A methionine on a loop, next to a mostly helical surface, was the most distinctive residue of this site. The target was an Hpt domain-containing protein from Maritalea, possibly one domain of it, and the binder was a 74-residue helical minibinder.

Target sequence: MANAASRVVQKSTGHTSEGHERWIDLVFLGRQTMGNKSLEIEILKLFRSQLDIHLSQLAHLEDDTQLRVRLHTIKGAAHGVGAIEVGQLAAKAEKELLDTGHVQPSAMNRLRYAVQQTSDFIGELLTTK

Starting binder: MSDKLKELERLAKKLEKNPNGKEIAKRLKNLLKLLKHFKEDSGDEEEFERALREAVKAARRLSKAAERKKREKK

Folding the sequences together gives this model.
């Protein structure tokens, strides 16, 4: 019997208005930046720049040592800014890599998609500011 | 480590000792950890410096407010 509960497809299609918080939890970020809007903007710019670098590297390098370090870095930065989906997917991929020595292509695809969506969402936020 | 990162650390420690500043000190420590992450990754150094300047301004403002509130309650 085919696995009708394909986990990858459901996650990769989440473009609802409810999904804005999954990309960046702006309430959390506002607390982290202590209510300072200028700081919030600069943090978003930094995080987006970092995501763009990570996205390029994820598409290019598959060395396990570099991948582990990169996943750990993505997870830490995402946690700090409230990038919930990116943070969760990076953590799951890091754990899979540590536990099995590999990350399934579908897990990497979900992470890459979430990174791209988060970067795009930040871009939209910065354009309206 | 830049002088601004050192100033953020000093302000966080000062706020910790102020009853009106303990929550802000927690947030500032978390922000400091995040900024150190950004400093370690390659990226636009001017972008990092702008974020650092804004963080120092925010922390100074909140430190002054916490001190003012403490004095007003005497």
């Amino acid at each position: 019997m085919a696995n009708a509960a394909s986990r990858v497809v459901q996650k990769s299609t989440g473009h609802t208005s409810e999904g804005h918080e999954r990309w960046i939890d702006l309430v959390f970020l506002g607390r982290q930046t202590m209510g300072n809007k200028s700081l919030e903007i600069e943090i978003l710019k930094l995080f987006r720049s970092q995501l763009d670098i990570h996205l390029s590297q994820l598409a290019h390098l598959e060395d396990d040592t570099q991948l582990r370090v990169r996943l750990h870095t993505i997870k830490g930065a995402a946690h700090g800014v409230g990038a919930i989906e990116v943070g969760q997917l990076a953590a799951k991929a890091e754990k899979e890599l540590l536990d099995t020595g590999h990350v399934q292509p579908s897990a990497m695809n979900r992470l890459r998609y979430a990174v791209q969506q988060t970067s795009d969402f930040i871009g939209e936020l910065l354009t309206t500011k | 480590m830049s002088d601004k990162l050192k100033e953020l650390e000093r302000l966080a420690k000062k706020l910790e000792k102020n009853p009106n500043g303990k929550e802000i000190a927690k947030r500032l420590k978390n922000l400091l950890k995040l900024l150190k992450h950004f400093k370690e990754d390659s990226g636009d150094e001017e972008e990092f410096e702008r974020a650092l300047r804004e963080a120092v301004k925010a922390a100074r403002r909140l430190s002054k407010a916490a001190e003012r509130k403490k004095r007003e309650k005497k």

All structures here were computed, and each mutation's effect was inferred from a model's assessment of the interface, not measured. Mutations refer to the binder, and the starting design served as the first running best.

## Candidate 1

L34F and R50K altered the binder's contact with target Ala77, Gly80 and Val81 and its salt bridge to target Glu42, while A58S replaced an alanine against target Asn36. Predicted binding came out much weaker than for the running best. Lys50 kept the bridge and Ser58 only grazed the target. Phe34 reached target Ile43 and Phe47, but binder Phe38 lost Ile43, suggesting crowding between the rings.

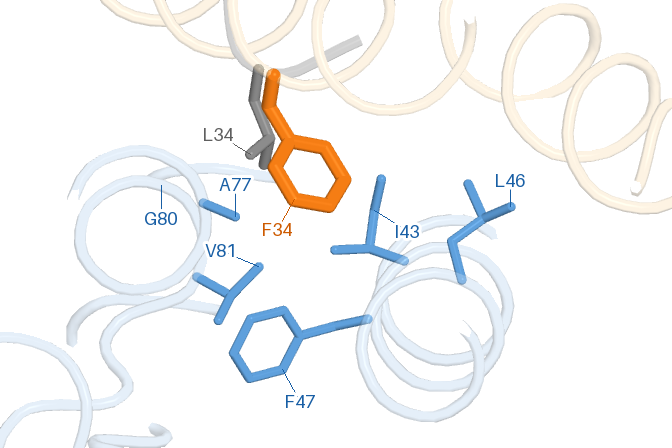
L34F beside target Ile43, Phe47, Ala77, Gly80 and Val81, with the old side chain gray, the new one orange and target residues blue. Only one of the repeated predictions is pictured each time, with dashes for its possible hydrogen bonds; the text goes by what most predictions agree on, which may be fewer bonds.

## Candidate 2

L34Y replaced the same leucine on helix 2. R27K changed an arginine touching target Gln32 and Met34, and R61V one that grazed target Asn36. Per the model, binding moved sharply downward. Lys27 lacked the arginine's hydrogen bond to Gln32, and Val61 made no lasting contact. Tyr34 met target Ile43 as binder Phe38 lost it, again hinting at excess bulk.

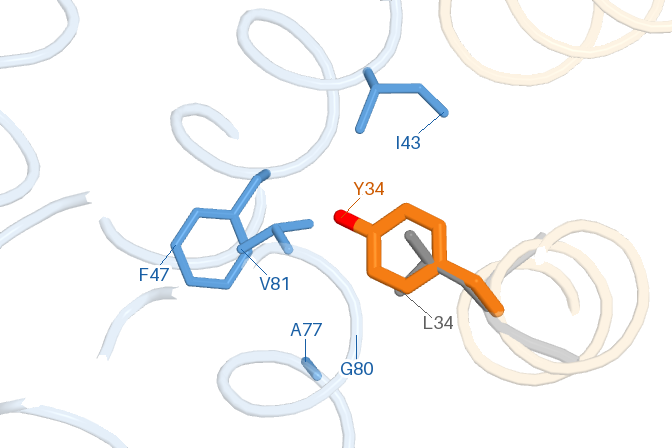
L34Y among target Ile43, Phe47, Ala77, Gly80 and Val81.

## Candidate 3

L28D and L35N replaced helix 2 leucines that brushed target Met34 and Ile43, respectively, and R50Y removed the partner of target Glu42. I'd call the set a heavy predicted loser for binding. The model could not place the binder reliably. Polar replacements may have disturbed the binder's own packing, and tyrosine cannot form a salt bridge.

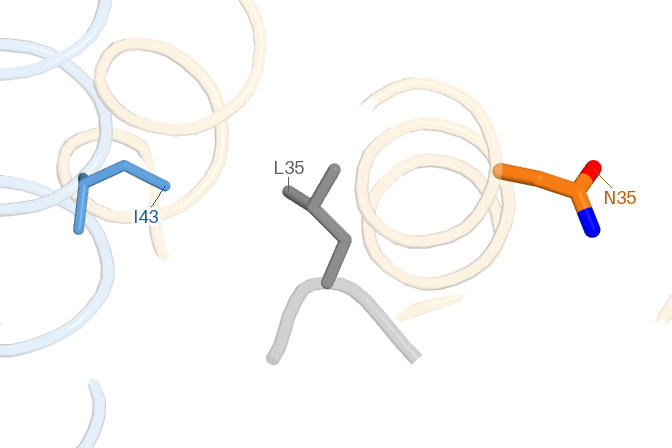
L35N near target Ile43, with the variant laid onto the earlier design's pose.

## Candidate 4

L34F was paired with R61Y, changing the contacts with target Ala77, Gly80 and Val81 and, marginally, Asn36. The modelled pair appeared to impair binding severely. Phe34 traded Ala77 for target Ile43, which binder Phe38 again lost. Since position 61 hardly touched the target before or after, the phenylalanine was the likelier cause.

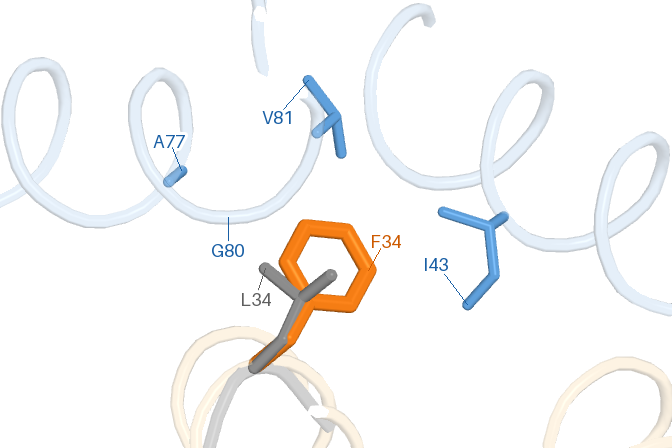
L34F against target Ile43, Ala77, Gly80 and Val81.

## Candidate 5

L31F changed a leucine against target Ile43, D41E an aspartate skimming target Gln50, and E54Y a helix 3 glutamate beside target Ser38 and Leu39. Computed binding came out weaker. Phe31 added target Met34 and Leu39, and Tyr54 added target Glu42, but binder Arg27 left Met34 and binder Glu47 lost its hydrogen bond to target Ser49. The larger side chains may have displaced their neighbours.

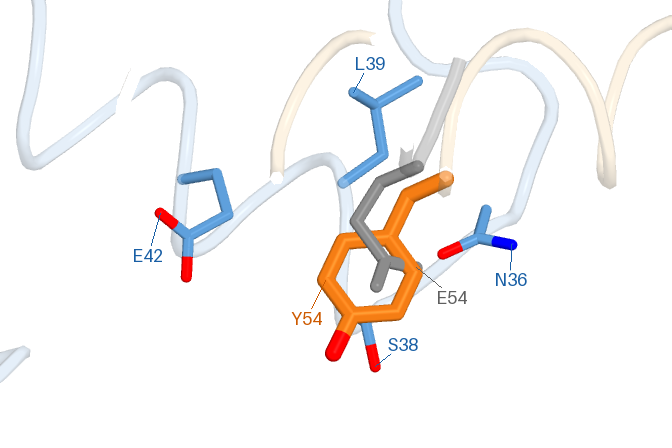
E54Y near target Asn36, Ser38, Leu39 and Glu42.

## Candidate 6

R27Q and L28G changed helix 2 residues near target Met34, while L34F again replaced the leucine over target Ala77, Gly80 and Val81. Per the model, binding fell steeply. Gln27 barely reached the target, Gly28 had no stable contact, and binder Phe38 once more lost target Ile43. Glycine may also have loosened the helix.

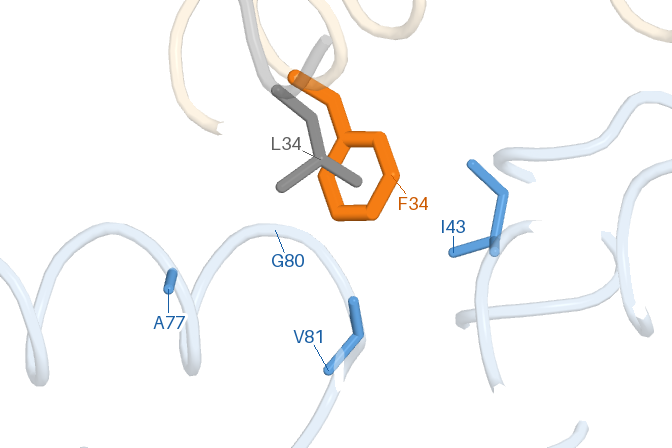
L34F with target Ile43, Ala77, Gly80 and Val81.

## Candidate 7

H37I replaced a histidine that grazed target Gln50 and Gly76, S42I a loop serine without lasting contact, and A51G an alanine against target Glu42 and Leu46. I'd call the trio a predicted winner, and it became the running best. Ile37 settled against target Gly76 and Ala77, and Ile42 against target Leu46, Ser49 and Gln50, while Gly51 made only faint contact. The added nonpolar coverage plausibly helped, though no mutation was tested alone.

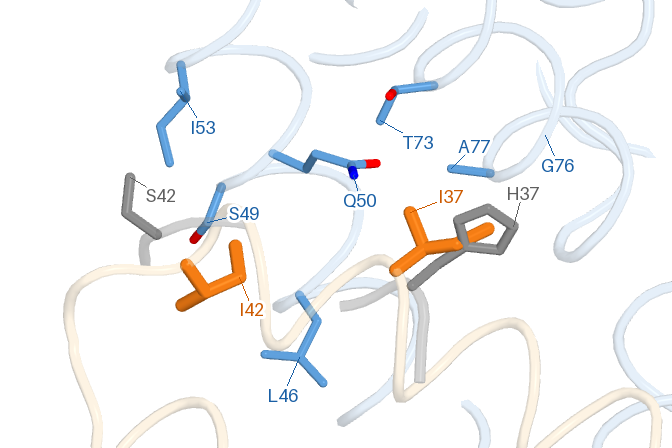
H37I and S42I with target Leu46, Ser49, Gln50, Gly76 and Ala77.

## Candidate 8

L28Y and L62Y replaced leucines on helices 2 and 3 that both rested against target Met34. In the model, the pair appeared to impair binding. Both tyrosines still touched the methionine, so the contacts did not explain the decline.

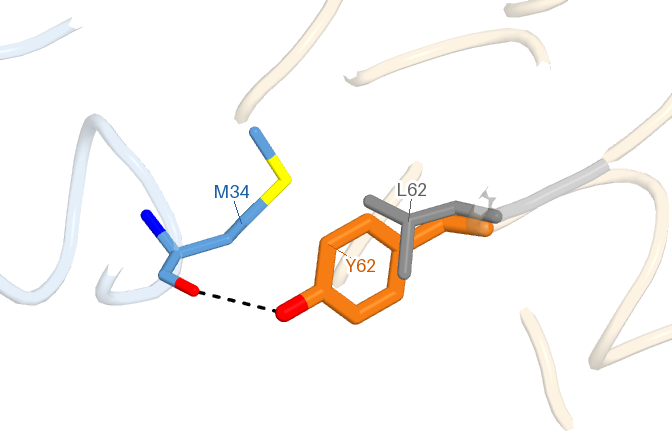
L62Y beside target Met34.

## Candidate 9

E47K and R50E swapped charges on helix 3, where the glutamate had hydrogen-bonded to target Ser49 and the arginine had paired with target Glu42. Predicted binding came out weaker than for the running best. Lys47 lost the hydrogen bond, and Glu50 put a negative charge beside Glu42. Turning that attraction into repulsion probably contributed.

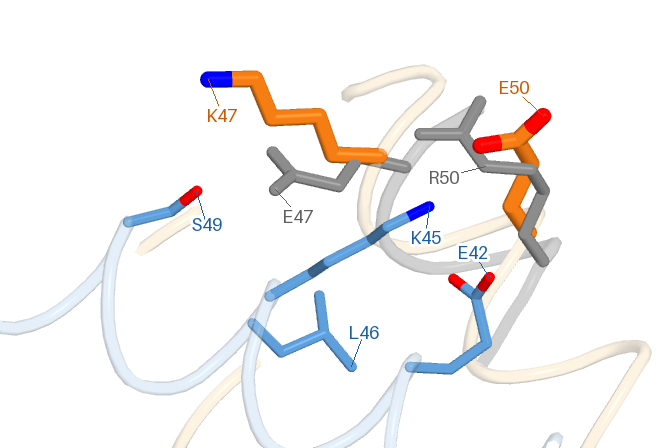
E47K and R50E facing target Glu42, Lys45, Leu46 and Ser49.

## Candidate 10

I24Y changed a residue brushing target Met34, L34S the leucine over target Ala77, Gly80 and Val81, and F38W the ring against target Ile43, Leu46, Phe47 and Gln50. Per the model, binding dropped a long way. Tyr24 lost touch and Ser34 only skimmed Gly80. Trp38 spread onto Ala77 and Val81, but binder Ile42 left Leu46. The larger ring apparently could not make up for the missing leucine.

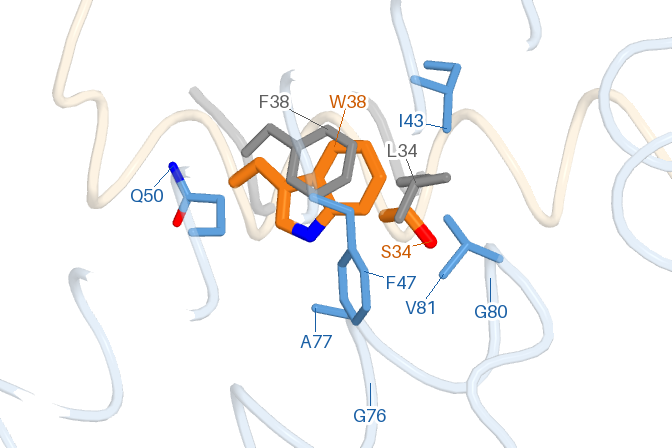
F38W and L34S among target Ile43, Phe47, Gln50, Ala77, Gly80 and Val81.

## Candidate 11

R27A removed an arginine against target Arg31 and Met34, and G51K replaced a glycine skimming target Leu39, Glu42 and Leu46. D41N neutralized an aspartate that now bonded to target Gln50 and Arg70. I'd call this a major predicted loser. The binder docked differently, with Ala27 at target Gly80 and Lys51 at target Ser49 and Ile53. Lysine may not have fitted the original arrangement, and the salt bridge to Arg70 was gone.

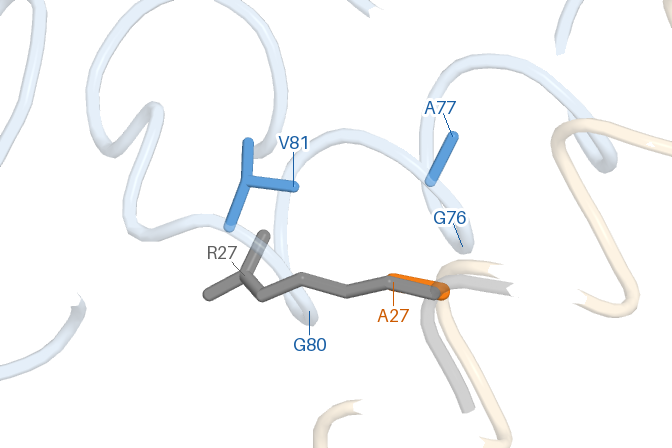
R27A near target Gly76, Ala77, Gly80 and Val81, with the old binder laid onto the new pose.

## Candidate 12

N30L replaced an asparagine grazing target Gln32, and F38H the ring against target Ile43, Leu46, Phe47 and Gln50. The modelled pair appeared to impair binding greatly. The binder shifted, and Leu30 took over target Gly80 from binder Leu34. His38 hydrogen-bonded to Gln50 but left Ile43 and Phe47, suggesting that a polar ring suited this nonpolar surface poorly.

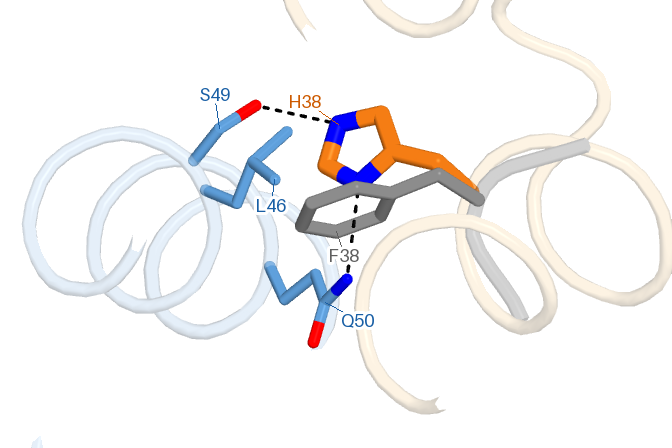
F38H beside target Leu46, Ser49 and Gln50, with the old binder laid onto the new pose.

## Candidate 13

L31I changed the helix 2 leucine against target Ile43, and A58L the helix 3 alanine against target Asn36. Predicted binding came out stronger, and this candidate became the running best. Ile31 lightly touched target Gln32, Thr33, Met34 and Leu39, and Leu58 stayed with Asn36. The contacts offered no clear explanation, especially as binder Phe38 lost Ile43 here too, so that loss alone could not account for the earlier declines.

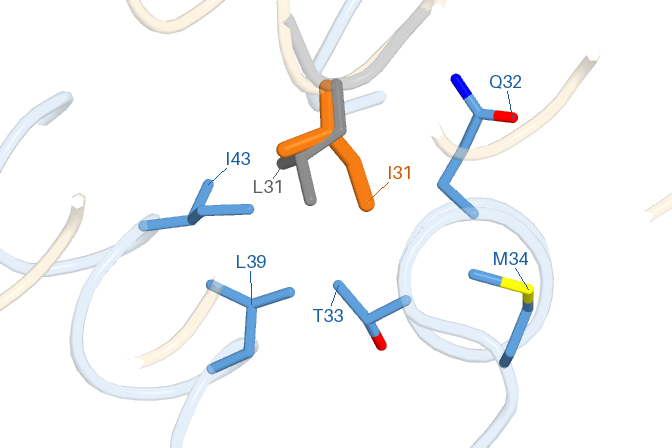
L31I near target Gln32, Thr33, Met34, Leu39 and Ile43.

## Candidate 14

I31Q changed the isoleucine near the target's Met34 loop, L34M the leucine against target Ile43, Ala77, Gly80 and Val81, and E54M the glutamate beside target Ser38 and Leu39. Per the model, binding fell sharply, and no dependable docking emerged. A polar group at 31 and a more flexible chain at 34 may have loosened the nonpolar centre of the interface.

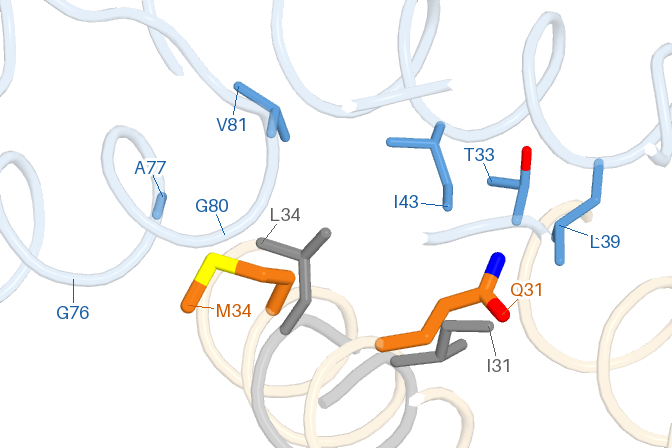
L34M and I31Q near target Leu39, Ile43, Ala77, Gly80 and Val81, with the variant laid onto the earlier design's pose.

## Candidate 15

E47M replaced the glutamate touching target Leu46 and Ser49, and E67R a helix 3 residue without lasting target contact. I'd call the pair about neutral for predicted binding, and it was not carried forward. Met47 still met both residues without the hydrogen bond to Ser49, suggesting that the bond was dispensable. Arg67 stayed clear.

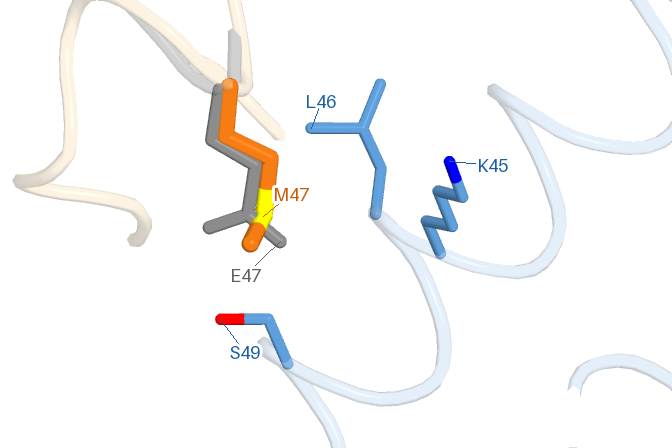
E47M beside target Lys45, Leu46 and Ser49.

## Candidate 16

I31T changed the isoleucine near target Met34, F38K the ring against target Leu46, Phe47 and Gln50, and D41S the partner of target Gln50 and Arg70. The modelled set appeared to impair binding severely, leaving the binder's placement uncertain. Putting a charge against nonpolar residues while removing a salt bridge was a plausible cause.

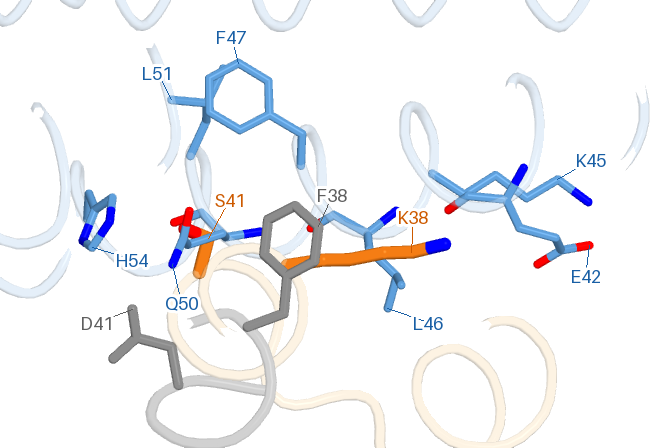
F38K and D41S near target Leu46, Phe47, Gln50 and His54, with the variant laid onto the earlier design's pose.

## Candidate 17

N18V and P19R changed loop residues away from the target, while E47M again replaced the glutamate at target Leu46 and Ser49. Computed binding came out about equal, so the running best stood. The loop remained out of contact, and Met47 also reached target Lys45. Position 47 again seemed to tolerate an uncharged chain.

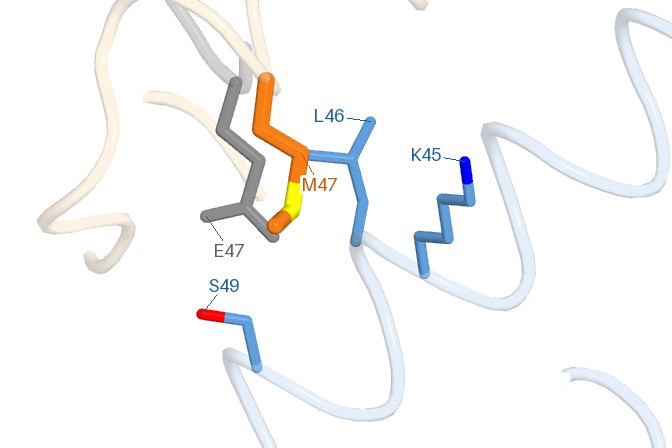
E47M with target Lys45, Leu46 and Ser49.

## Candidate 18

N30T replaced an asparagine now hydrogen-bonded to target Gln32, and F38N the ring against target Leu46, Phe47 and Gln50. Per the model, binding moved far downward. Thr30 lost the bond and Asn38 kept only Leu46. Binder Ile37 also left target Gly76 and Ala77, and binder Asp41 lost its bridge to target Arg70, suggesting that the ring had supported its neighbours.

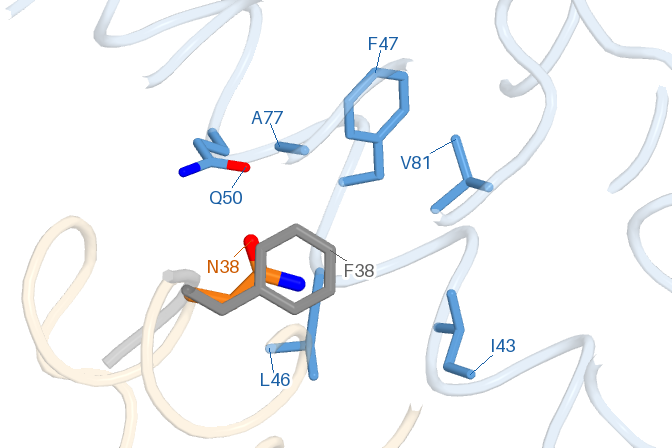
F38N among target Ile43, Leu46, Phe47, Gln50, Ala77 and Val81.

## The final design

Candidate 13 was the overall best, carrying L31I, H37I, S42I, A51G and A58L. It was predicted to bind far better than the start, with a confidently modelled interface.

Final binder: MSDKLKELERLAKKLEKNPNGKEIAKRLKNILKLLKIFKEDIGDEEEFERGLREAVKLARRLSKAAERKKREKK

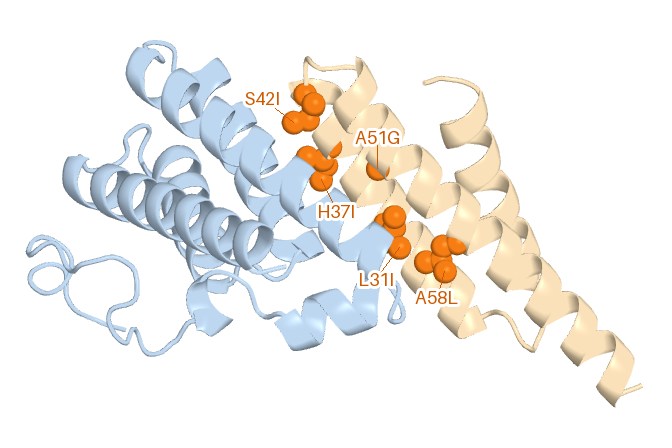
The whole final complex, with the target pale blue, the binder pale orange and side chains that differ from the start as orange spheres.

## What the target wants

The predictions favored a closely fitted nonpolar centre: binder Leu34 against target Ile43, Ala77, Gly80 and Val81, and binder Phe38 against target Leu46, Phe47 and Gln50. Every candidate replacing either fared far worse, although always with other mutations present. Binder Ile37 and Ile42 extended this surface over target Gly76 and Leu46, respectively.

Around it, the model favored aliphatic side chains at binder positions 28, 31, 58 and 62, near the target's Met34 loop, and a very small residue at 51. The favored polar contacts were binder Arg27 and Asn30 with target Gln32, binder Asp41 with target Gln50 and Arg70, and binder Arg50 with target Glu42. Position 47 accepted glutamate or methionine.

The predictions argued against aromatic rings at binder position 34 or around target Met34, polar residues at binder positions 31, 34 and 38, and a negative charge facing target Glu42.